# Variants of a 90-Residue Minibinder for a Bacterial Glycosyl Transferase Family 1 Domain

The target is a glycosyl transferase family 1 domain-containing protein from unclassified Ignavibacteria, and the sequence used here may be one domain of it. All structures and outcomes below are computed; no binder here was made or tested, and every binding effect is a prediction.

Target sequence: MEYLSIADVCIAPDQPNGLNEYLTLIKVMEYMKAKKPFVSFDLKETRDLAKGSGLYADSLDDFIQKILKIIDDPQLAAKLGKEGKAIIENEYLWEHSEKKLLSLYTKLLQ

Starting design, a minibinder: MNVLEQALELAKDLVKEAMERASNDDDLYFVLNLKKKFRKIDSKSLRLVKKAKKNGDGDEEVAEEFEELTKEAIKIAVALKAFLKKKRKN

A model of the two together, with the target as the first chain:
């Protein structure tokens, strides 16, 4: 068994409240910094942040299939991880990316 | 139904199918171990629902615990689907 295990695919499941959206973004940024592929439900803020470095699902079945896709395709996994790392390095060298996250957190708390 | 509830329901159905497809002791051990994990998640989710009612919607600790349980439930479902896919090819 050629192990890319389930543990090598990061998961950001959507929860139906605003606090979970903030926690999701923090987790996705951690995954991108770690150069790891991830699957998330399709949220505008997550897609705007991670762009083409993640897979985005519209249902639980789609979510599971996308996890399996990454597990079965190490080249795709590596490509997604590299893209995520590049995005984080370019955006988090700039102060505005940090301010963007803080702004979203402030809105969710209000 | 929230995602955790959907994932637990799916895992329950997948365990039934995986038990039918288990063909040796290693398969059975694998499936039963996932069944035990799924049952622990189910029990923890009930406790967490009670905690959420007591603390209200804004509890960050409760929200994070729900997310972690959801991740675990999804991973169980993925593992069972991978097992079943492997059995279908053989």
């Amino acid at each position: 068994m050629e192990y890319l295990s389930i543990a090598d695919v990061c998961i950001a499941p959507d929860q139906p409240n605003g606090l979970n959206e903030y926690l999701t973004l923090i987790k996705v940024m951690e995954y991108m910094k770690a150069k790891k592929p991830f699957v998330s439900f399709d949220l505008k803020e997550t897609r705007d942040l991670a762009k083409g470095s993640g897979l985005y699902a519209d249902s639980l079945d789609d979510f599971i299939q996308k996890i399996l896709k990454i597990i079965d395709d190490p080249q795709l996994a590596a490509k997604l991880g590299k893209e995520g790392k590049a995005i984080i390095e370019n955006e988090y060298l700039w102060e505005h990316s940090e301010k963007k996250l803080l702004s979203l957190y402030t809105k969710l708390l209000q | 139904m929230n995602v955790l509830e959907q994932a637990l329901e799916l895992a329950k159905d997948l365990v039934k199918e995986a038990m039918e497809r288990a063909s040796n002791d290693d398969d059975l051990y694998f499936v039963l171990n996932l069944k035990k994990k799924f049952r622990k998640i189910d029990s923890k989710s009930l406790r967490l629902v009670k905690k959420a009612k007591k603390n209200g919607d804004g509890d960050e600790e409760v929200a994070e615990e729900f997310e972690e349980l959801t991740k675990e439930a999804i991973k169980i479902a993925v593992a069972l689907k991978a097992f079943l896919k492997k059995k279908r090819k053989n």

The starting design sits on the target mainly through its third helix. Along that helix, Glu67 and Thr70 rest on target Pro13, and Lys71 reaches target Ile11 and Pro13. Lys71 also hydrogen-bonds to target Tyr31 but lies near target Lys27, which carries the same charge. Further along, Ile74 meets target Leu60 and Phe63, Lys75 meets Ile6 and Ile11, and Val78 covers Ile6, Ile64, Ile67 and Leu68. Lys85 closes the row with a salt bridge to target Asp72. From the first helix, Val3 touches target Phe41.

Each variant below is built on the current lead, which at first is the starting design. Its replacements are carried forward only if predicted binding improves. Replaced positions always belong to the binder.

1. The first variant combines glutamate 60 to phenylalanine, threonine 70 to tyrosine, lysine 71 to methionine and alanine 77 to serine. Its predicted binding is strongly reduced, and the starting design remains the current lead. Before the change, Thr70 and Lys71 hold target Pro13, Ala77 grazes target Ile64, and Glu60 has no lasting contact. The variant's placement on the target is too uncertain for its new contacts to be read, so the loss cannot be assigned to any one replacement.

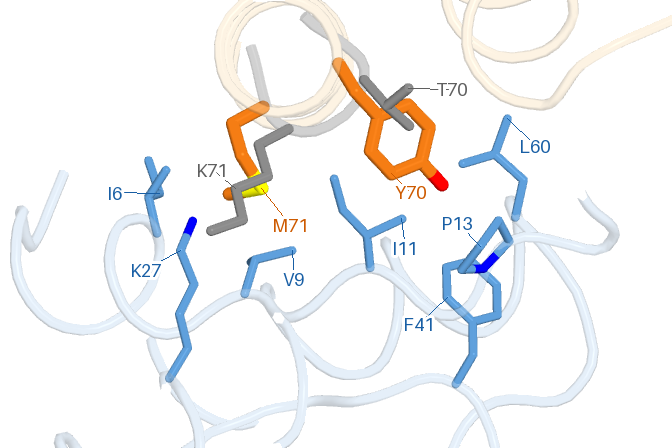
Close-up of lysine 71 to methionine and threonine 70 to tyrosine, with old side chains gray, new ones orange, and target residues including Ile11, Pro13, Lys27 and Phe41 blue. In every panel, a dashed line is a polar contact in that particular model; a bond that most other predictions lack is treated as absent in the text.

2. This variant carries glycine 58 to tyrosine, phenylalanine 66 to threonine, threonine 70 to valine and lysine 71 to valine. Predicted binding is unchanged, and the lead stays as it was. Val70 keeps the contact with target Pro13. Val71 only grazes target Ile11, giving up Pro13 and the hydrogen bond to Tyr31, but it also removes the positive charge near target Lys27; these effects may offset each other. Tyr58 loses a slight touch on target Leu19, Thr66 brushes Gln15, and binder Leu10 gains Leu60.

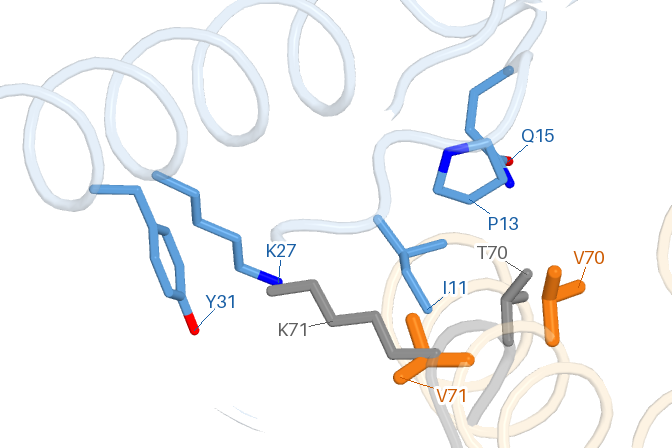
Close-up of lysine 71 to valine and threonine 70 to valine, near target Ile11, Pro13, Gln15, Lys27 and Tyr31.

3. Here aspartate 59 becomes serine, phenylalanine 66 glutamine, glutamate 68 glutamine and lysine 71 leucine. In silico the variant performs about as well as the current lead, which is retained. Positions 59, 66 and 68 have no steady target contact before or after. Leu71 keeps target Ile11 but loses Pro13 and the hydrogen bond to Tyr31, while Lys75 lets go of Ile11 and Val78 of Ile6. Relief from the like charge of target Lys27 may compensate for those losses.

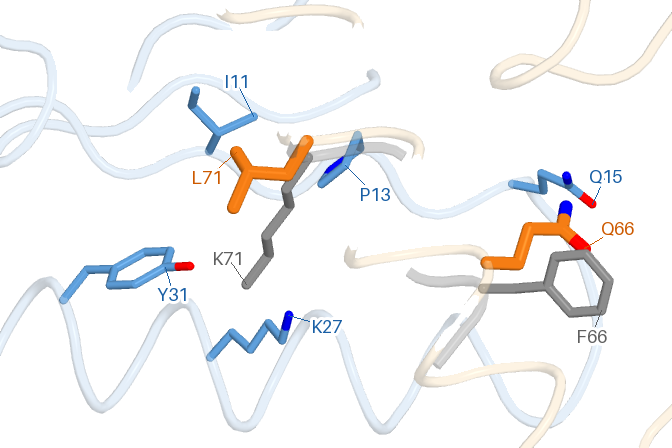
Close-up of lysine 71 to leucine and phenylalanine 66 to glutamine, near target Ile11, Pro13, Gln15, Lys27 and Tyr31.

4. The replacements are leucine 10 to lysine, lysine 71 to tryptophan, lysine 75 to asparagine and lysine 81 to tyrosine. The variant is a poorer predicted binder than the current lead and is not carried forward. Lys10 gains a salt bridge with target Asp61, and Tyr81 settles against Ile64 and Leu68. In exchange, Trp71 keeps only target Ile11, Glu67 leaves Pro13, and Asn75 merely grazes Ile6 where Lys75 had held both Ile6 and Ile11. The shorter asparagine probably reaches less far, though its share of the loss is not isolated.

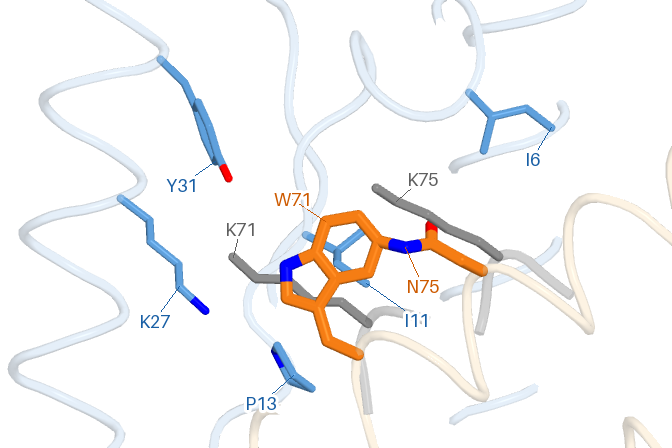
Close-up of lysine 71 to tryptophan and lysine 75 to asparagine, near target Ile6, Ile11, Pro13, Lys27 and Tyr31.

5. Glutamate 60 to aspartate is paired with alanine 63 to serine. Predicted binding is unchanged, so the lead stands. Glu60 has no steady contact at the start, and Asp60 adds only a faint touch on target Leu19. Position 63 makes no lasting contact with either residue. Both replacements are small and keep the charge at position 60, which plausibly explains the flat result.

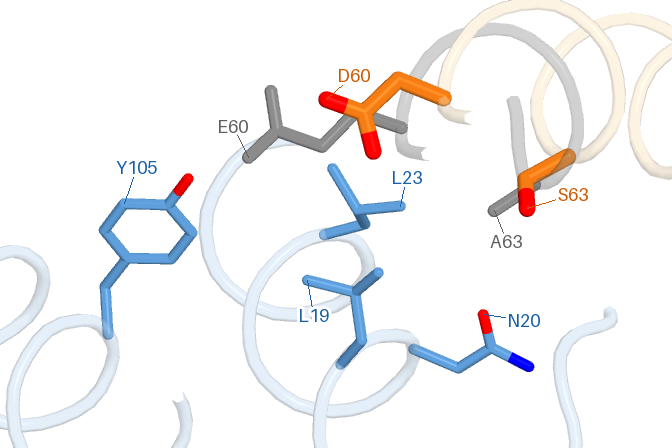
Close-up of glutamate 60 to aspartate and alanine 63 to serine, near target Leu19, Asn20, Leu23 and Tyr105.

6. This variant pairs glutamine 6 to asparagine with lysine 71 to tyrosine. It underperforms the current lead in silico and is set aside. Asn6 grazes target Leu60 just as Gln6 does. Tyr71 still covers target Ile11 but gives up Pro13 and the hydrogen bond to Tyr31. Nearby, Glu67 loses Pro13 and Lys75 loses Ile11. The bulky ring may disturb its neighbors, although the pairing leaves some doubt.

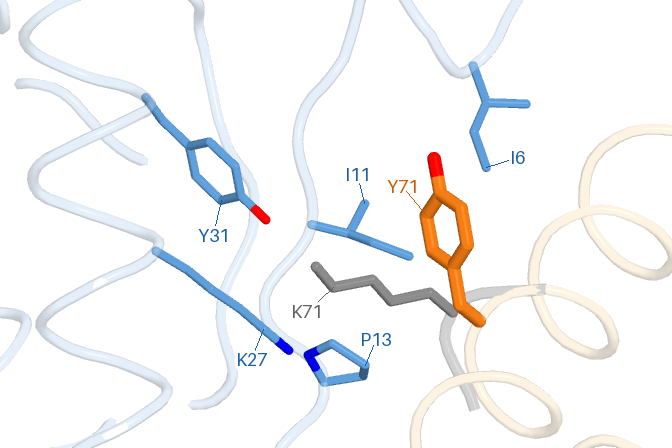
Close-up of lysine 71 to tyrosine, near target Ile6, Ile11, Pro13, Lys27 and Tyr31.

7. Lysine 71 to arginine comes together with alanine 77 to arginine. The pair is predicted to destabilize the complex severely, and the lead is kept. Lys71 starts with contacts to target Ile11, Pro13 and Tyr31, and Ala77 with a light touch on Ile64. The variant has no dependable placement, so the new contacts are unknown. A long, charged side chain at position 77 probably suits nonpolar Ile64 poorly, but the two replacements cannot be separated.

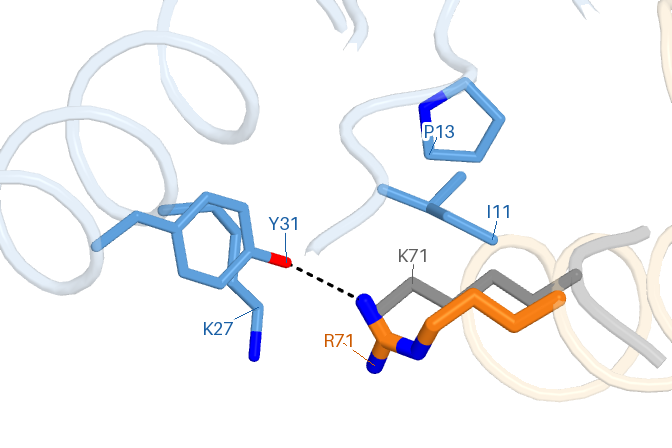
Close-up of lysine 71 to arginine, near target Ile11, Pro13, Lys27 and Tyr31.

8. The replacements are glutamate 67 to methionine and lysine 71 to isoleucine. Predicted binding is improved, and this variant becomes the current lead. Met67 keeps Glu67's contact with target Pro13 and adds Leu23 and Lys27. Ile71 holds target Ile11 without placing a second positive charge near Lys27, at the cost of Pro13 and the hydrogen bond to Tyr31. Elsewhere Phe30 gains Met1, while Val78 loses Ile6. Uncharged side chains plausibly suit this largely nonpolar patch better, but the credit belongs to the pair.

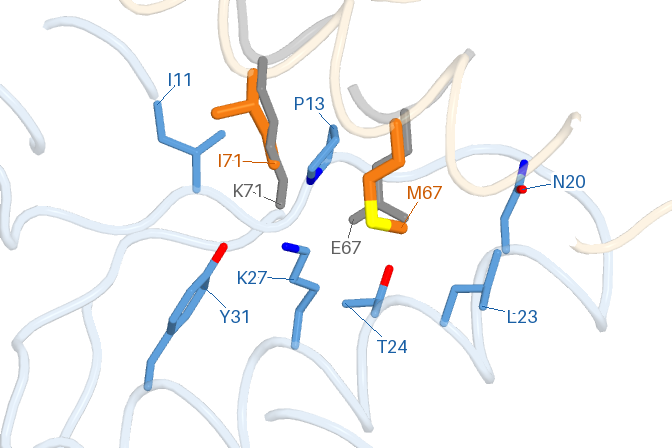
Close-up of glutamate 67 to methionine and lysine 71 to isoleucine, near target Ile11, Pro13, Leu23, Lys27 and Tyr31.

9. Built on the new lead, this variant has phenylalanine 30 to arginine, isoleucine 74 to leucine, phenylalanine 83 to methionine and lysine 86 to phenylalanine. It is expected to be a weaker binder, and the lead is unchanged. Arg30 loses Phe30's contact with target Met1. Leu74 keeps target Ile11 and Phe63 but drops Leu60. Positions 83 and 86 have no steady contact either way. The lost nonpolar contacts may contribute, without showing which replacement matters most.

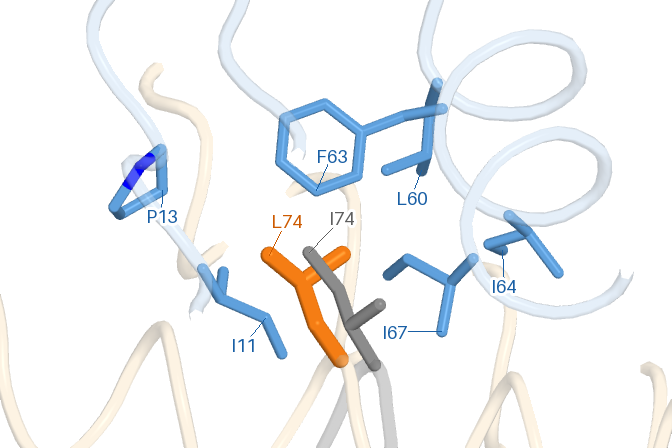
Close-up of isoleucine 74 to leucine, near target Ile11, Leu60, Phe63, Ile64 and Ile67.

10. Alanine 63 to isoleucine is combined with isoleucine 71 to threonine. Predicted binding is reduced, and the lead is retained. Ile63 keeps Ala63's contact with target Leu19 and adds Leu23, yet Thr71 only grazes Ile11, which Ile71 had covered. Phe30 also loses Met1, and Glu68 loses its salt bridge with target Lys27. Threonine's polar group is probably a weaker partner for Ile11, though larger Ile63 could also be at fault.

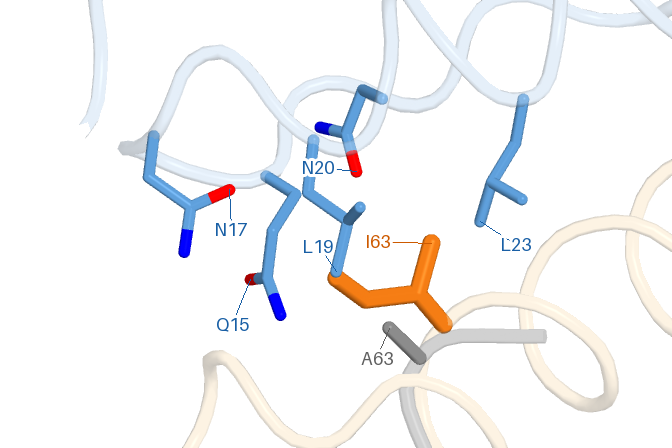
Close-up of alanine 63 to isoleucine, near target Gln15, Asn17, Leu19, Asn20 and Leu23.

11. Alanine 63 to tyrosine, glutamate 64 to tyrosine, isoleucine 71 to phenylalanine and lysine 75 to methionine are introduced together. The variant is a far poorer predicted binder, and the lead stays. Tyr63 trades target Leu19 for Pro13, Asn20 and Leu23, and Tyr64 covers Leu23. Phe71 shifts from Ile11 to Val9, while Met75 loses Leu4. Met67 leaves Leu23, Phe30 leaves Met1, and Glu68 loses its salt bridge with Lys27. So much added bulk probably displaces existing contacts, but no single culprit emerges.

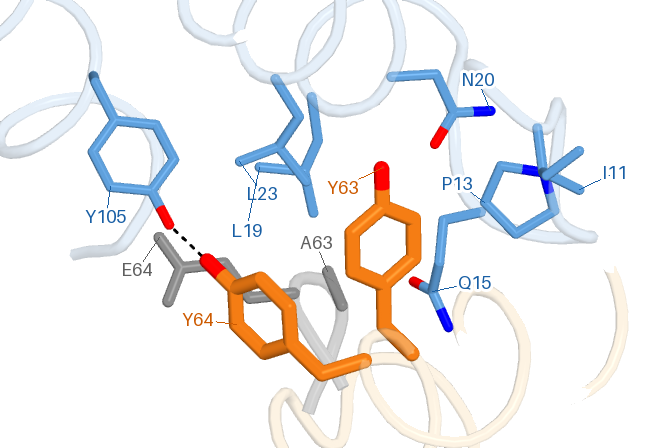
Close-up of alanine 63 to tyrosine and glutamate 64 to tyrosine, near target Pro13, Leu19, Asn20, Leu23 and Tyr105.

12. Lysine 37 to glutamine accompanies valine 78 to alanine. Predicted binding is essentially unchanged, and the lead is not replaced. Gln37 loses a slight touch on target Tyr3. Ala78 only brushes Ile6, Ile64, Ile67 and Leu68, whereas Val78 rests firmly on the last three. Phe30 also loses Met1, but Lys81 gains a salt bridge with target Asp61, which may offset the thinner nonpolar contact.

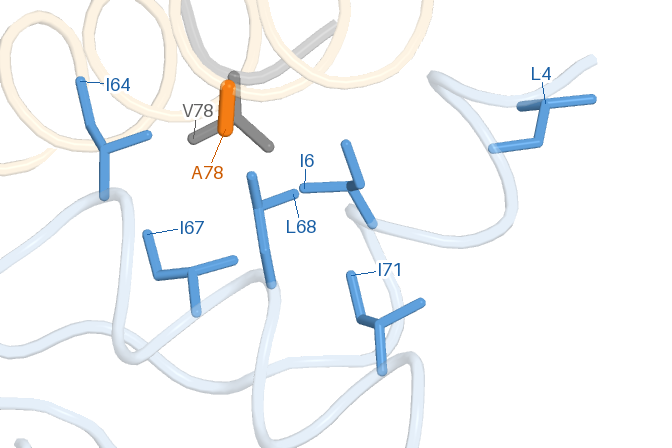
Close-up of valine 78 to alanine, near target Ile6, Ile64, Ile67 and Leu68.

13. This variant joins isoleucine 74 to leucine with alanine 77 to methionine. It underperforms the current lead by a wide margin in silico and is dropped. Leu74 keeps target Ile11 and Phe63 but loses Leu60. Met77 presses on Ile64, Val78 gains Ile6, and Lys81 gains a salt bridge with Asp61, while Phe30 loses Met1. These contacts do not account for so large a predicted loss.

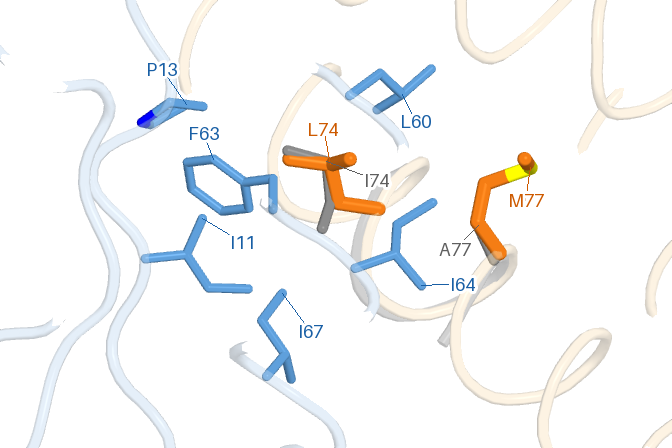
Close-up of isoleucine 74 to leucine and alanine 77 to methionine, near target Ile11, Leu60, Phe63, Ile64 and Ile67.

14. Alanine 7 to phenylalanine, leucine 10 to tyrosine, threonine 70 to tyrosine and lysine 81 to glutamate make up this variant. Predicted binding is greatly reduced, leaving the lead in place. In the lead, Ala7 and Leu10 brush target Leu60, Leu10 also brushes Ile64, Thr70 rests on Pro13, and Lys81 lies against Ile64. No reliable arrangement is found for the variant. Glu81 would bring negative charge near target Asp61, a plausible but unisolated contributor.

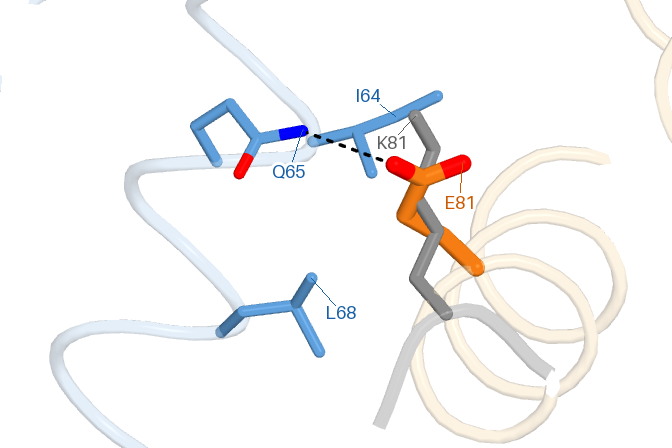
Close-up of lysine 81 to glutamate, near target Ile64, Gln65 and Leu68.

15. Glycine 58 to leucine is tested with valine 78 to tyrosine. The variant is predicted to bind far more weakly, and the lead holds. Gly58 merely touches target Leu19, but Val78 lies against Ile64, Ile67 and Leu68. With no trustworthy placement for the variant, its contacts remain unknown. A large, polar-tipped tyrosine may fit poorly among these nonpolar residues, though Leu58 could share responsibility.

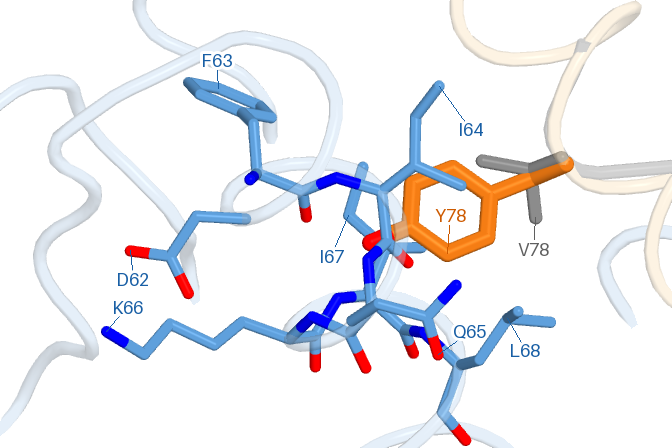
Close-up of valine 78 to tyrosine, with the variant laid onto the earlier design's pose, near target Phe63, Ile64, Ile67 and Leu68.

16. Here asparagine 2 becomes glutamate, valine 3 serine, alanine 63 phenylalanine and alanine 79 methionine. The set is predicted to weaken the complex greatly, and the lead is kept. Ser3 gives up target Phe41 for slight touches on Pro13 and Asp14. Phe63 trades Leu19 for Asn20 and Leu23, and Met79 trades Tyr3 for a graze on Ile6. Position 2 has no steady contact. Leu10 gains Leu60 and Val78 gains Ile6, but Phe30 loses Met1, Met67 loses Leu23, and Glu68 loses its salt bridge with Lys27. Small, polar serine is probably a poor substitute against Phe41, one possible cause among several.

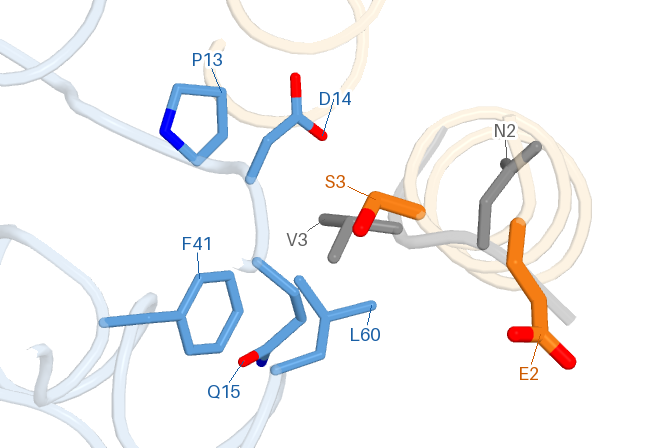
Close-up of valine 3 to serine and asparagine 2 to glutamate, near target Pro13, Asp14, Phe41 and Leu60.

17. The replacements are aspartate 59 to asparagine, glutamate 60 to leucine, lysine 85 to arginine and lysine 89 to alanine. This is a better predicted binder and becomes the current lead. Leu60 retains Glu60's contact with target Leu19 and adds Leu23. Arg85 preserves the salt bridge with Asp72, Asn59 still grazes Leu19, and position 89 remains without contact. A nonpolar side chain at position 60 plausibly suits the two target leucines, but the gain belongs to the whole set.

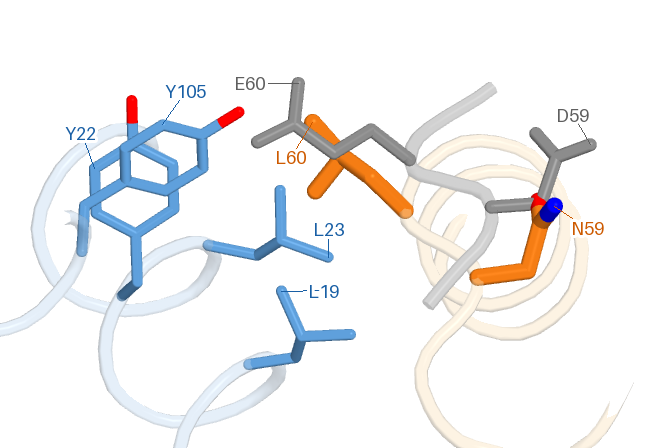
Close-up of glutamate 60 to leucine and aspartate 59 to asparagine, near target Leu19, Tyr22, Leu23 and Tyr105.

18. On this lead, isoleucine 74 to phenylalanine is paired with lysine 81 to arginine. Predicted binding is reduced, so neither replacement is carried forward. Phe74 keeps target Leu60 and Phe63 and gains Phe41 and Ile64, but loses Ile11. Arg81 keeps Ile64 and adds Leu68 and a salt bridge with Asp61, while Leu10 gains Leu60. On contacts alone the variant looks richer, so they do not explain its poorer standing.

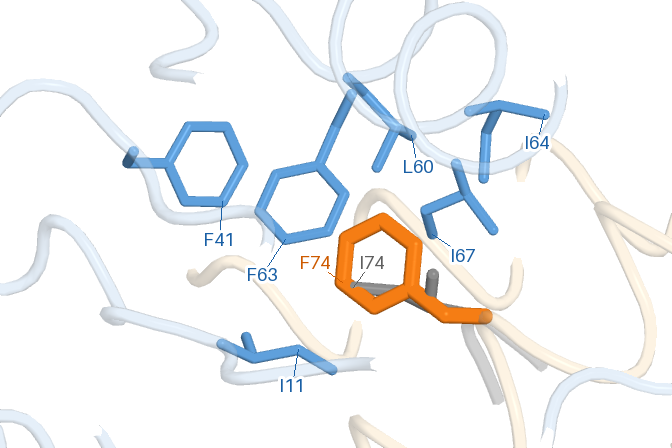
Close-up of isoleucine 74 to phenylalanine, near target Ile11, Phe41, Leu60, Phe63 and Ile64.

19. Isoleucine 71 to aspartate is joined to isoleucine 74 to phenylalanine. The variant is expected to be a much weaker binder, and the lead is retained. Phe74 again exchanges target Ile11 for Phe41 and Ile64. Asp71 loses Ile11 and forms a salt bridge with Lys27, but it also sits against Asp8, and Glu68 loses its own bridge to Lys27. Like charges at Asp71 and Asp8 probably oppose binding, though the pair does not isolate that effect.

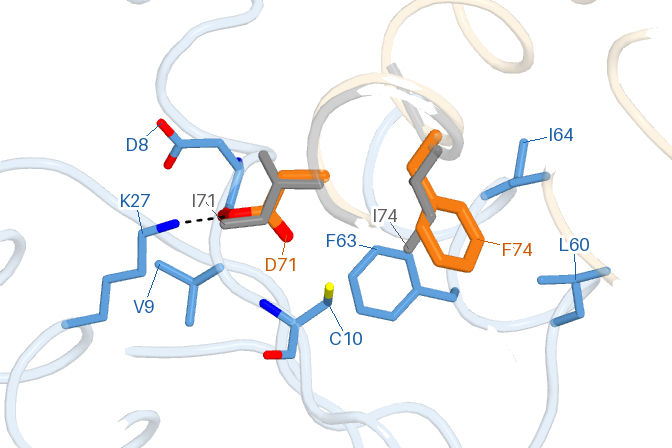
Close-up of isoleucine 74 to phenylalanine and isoleucine 71 to aspartate, near target Asp8, Lys27, Leu60, Phe63 and Ile64.

The overall best design is therefore the lead from paragraph 17, which combines its replacements with those of paragraph 8. It is expected to be a far stronger binder than the starting design.

Final design: MNVLEQALELAKDLVKEAMERASNDDDLYFVLNLKKKFRKIDSKSLRLVKKAKKNGDGNLEVAEEFMELTIEAIKIAVALKAFLRKKRAN

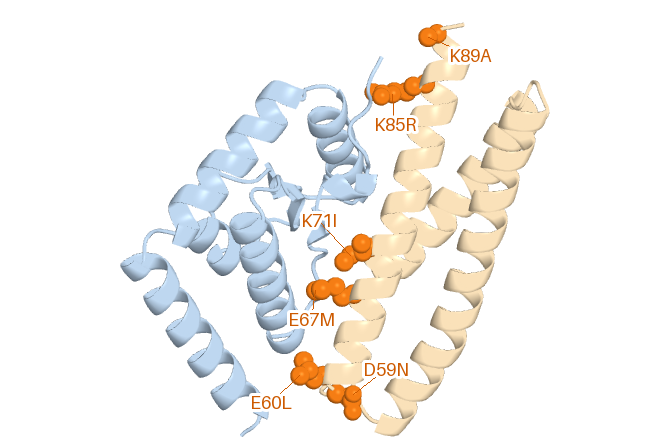
The whole final complex, with the target pale blue, the binder pale orange, and side chains that differ from the start shown as orange spheres.

**What this target wants from a binder.** The predictions favor a third helix that lays a mostly nonpolar face on the target and places charge only where it finds a partner. Near target Leu19 and Leu23, leucine at position 60 and methionine at 67 belong to the improved sets, though neither is proven alone. Position 63 is best left small: serine is neutral in its pair, while the sets with isoleucine, tyrosine or phenylalanine all lose.

At position 71, isoleucine against target Ile11 appears in the best design. Valine and leucine are neutral in their sets, while those with aromatic, polar or charged replacements, and one with methionine, fare worse. Isoleucine 74 is worth keeping over target Ile11, Leu60 and Phe63, since every set with leucine or phenylalanine there loses. Alanine 77 also merits caution, as no set that changes it holds up. Valine suits position 78, where alanine is tolerated and tyrosine accompanies a large loss.

At the edges, valine 3 meets Phe41, glutamate 68 pairs with Lys27, and arginine 85 pairs with Asp72. Lysine 81 is the safest choice tried near Ile64, and lysine 86 contacts Tyr3 in the final model. The predictions advise against added bulk in this fitted surface and against negative charge near Asp8 or Asp61. Because most replacements came in groups, these are preferences to test, not settled rules.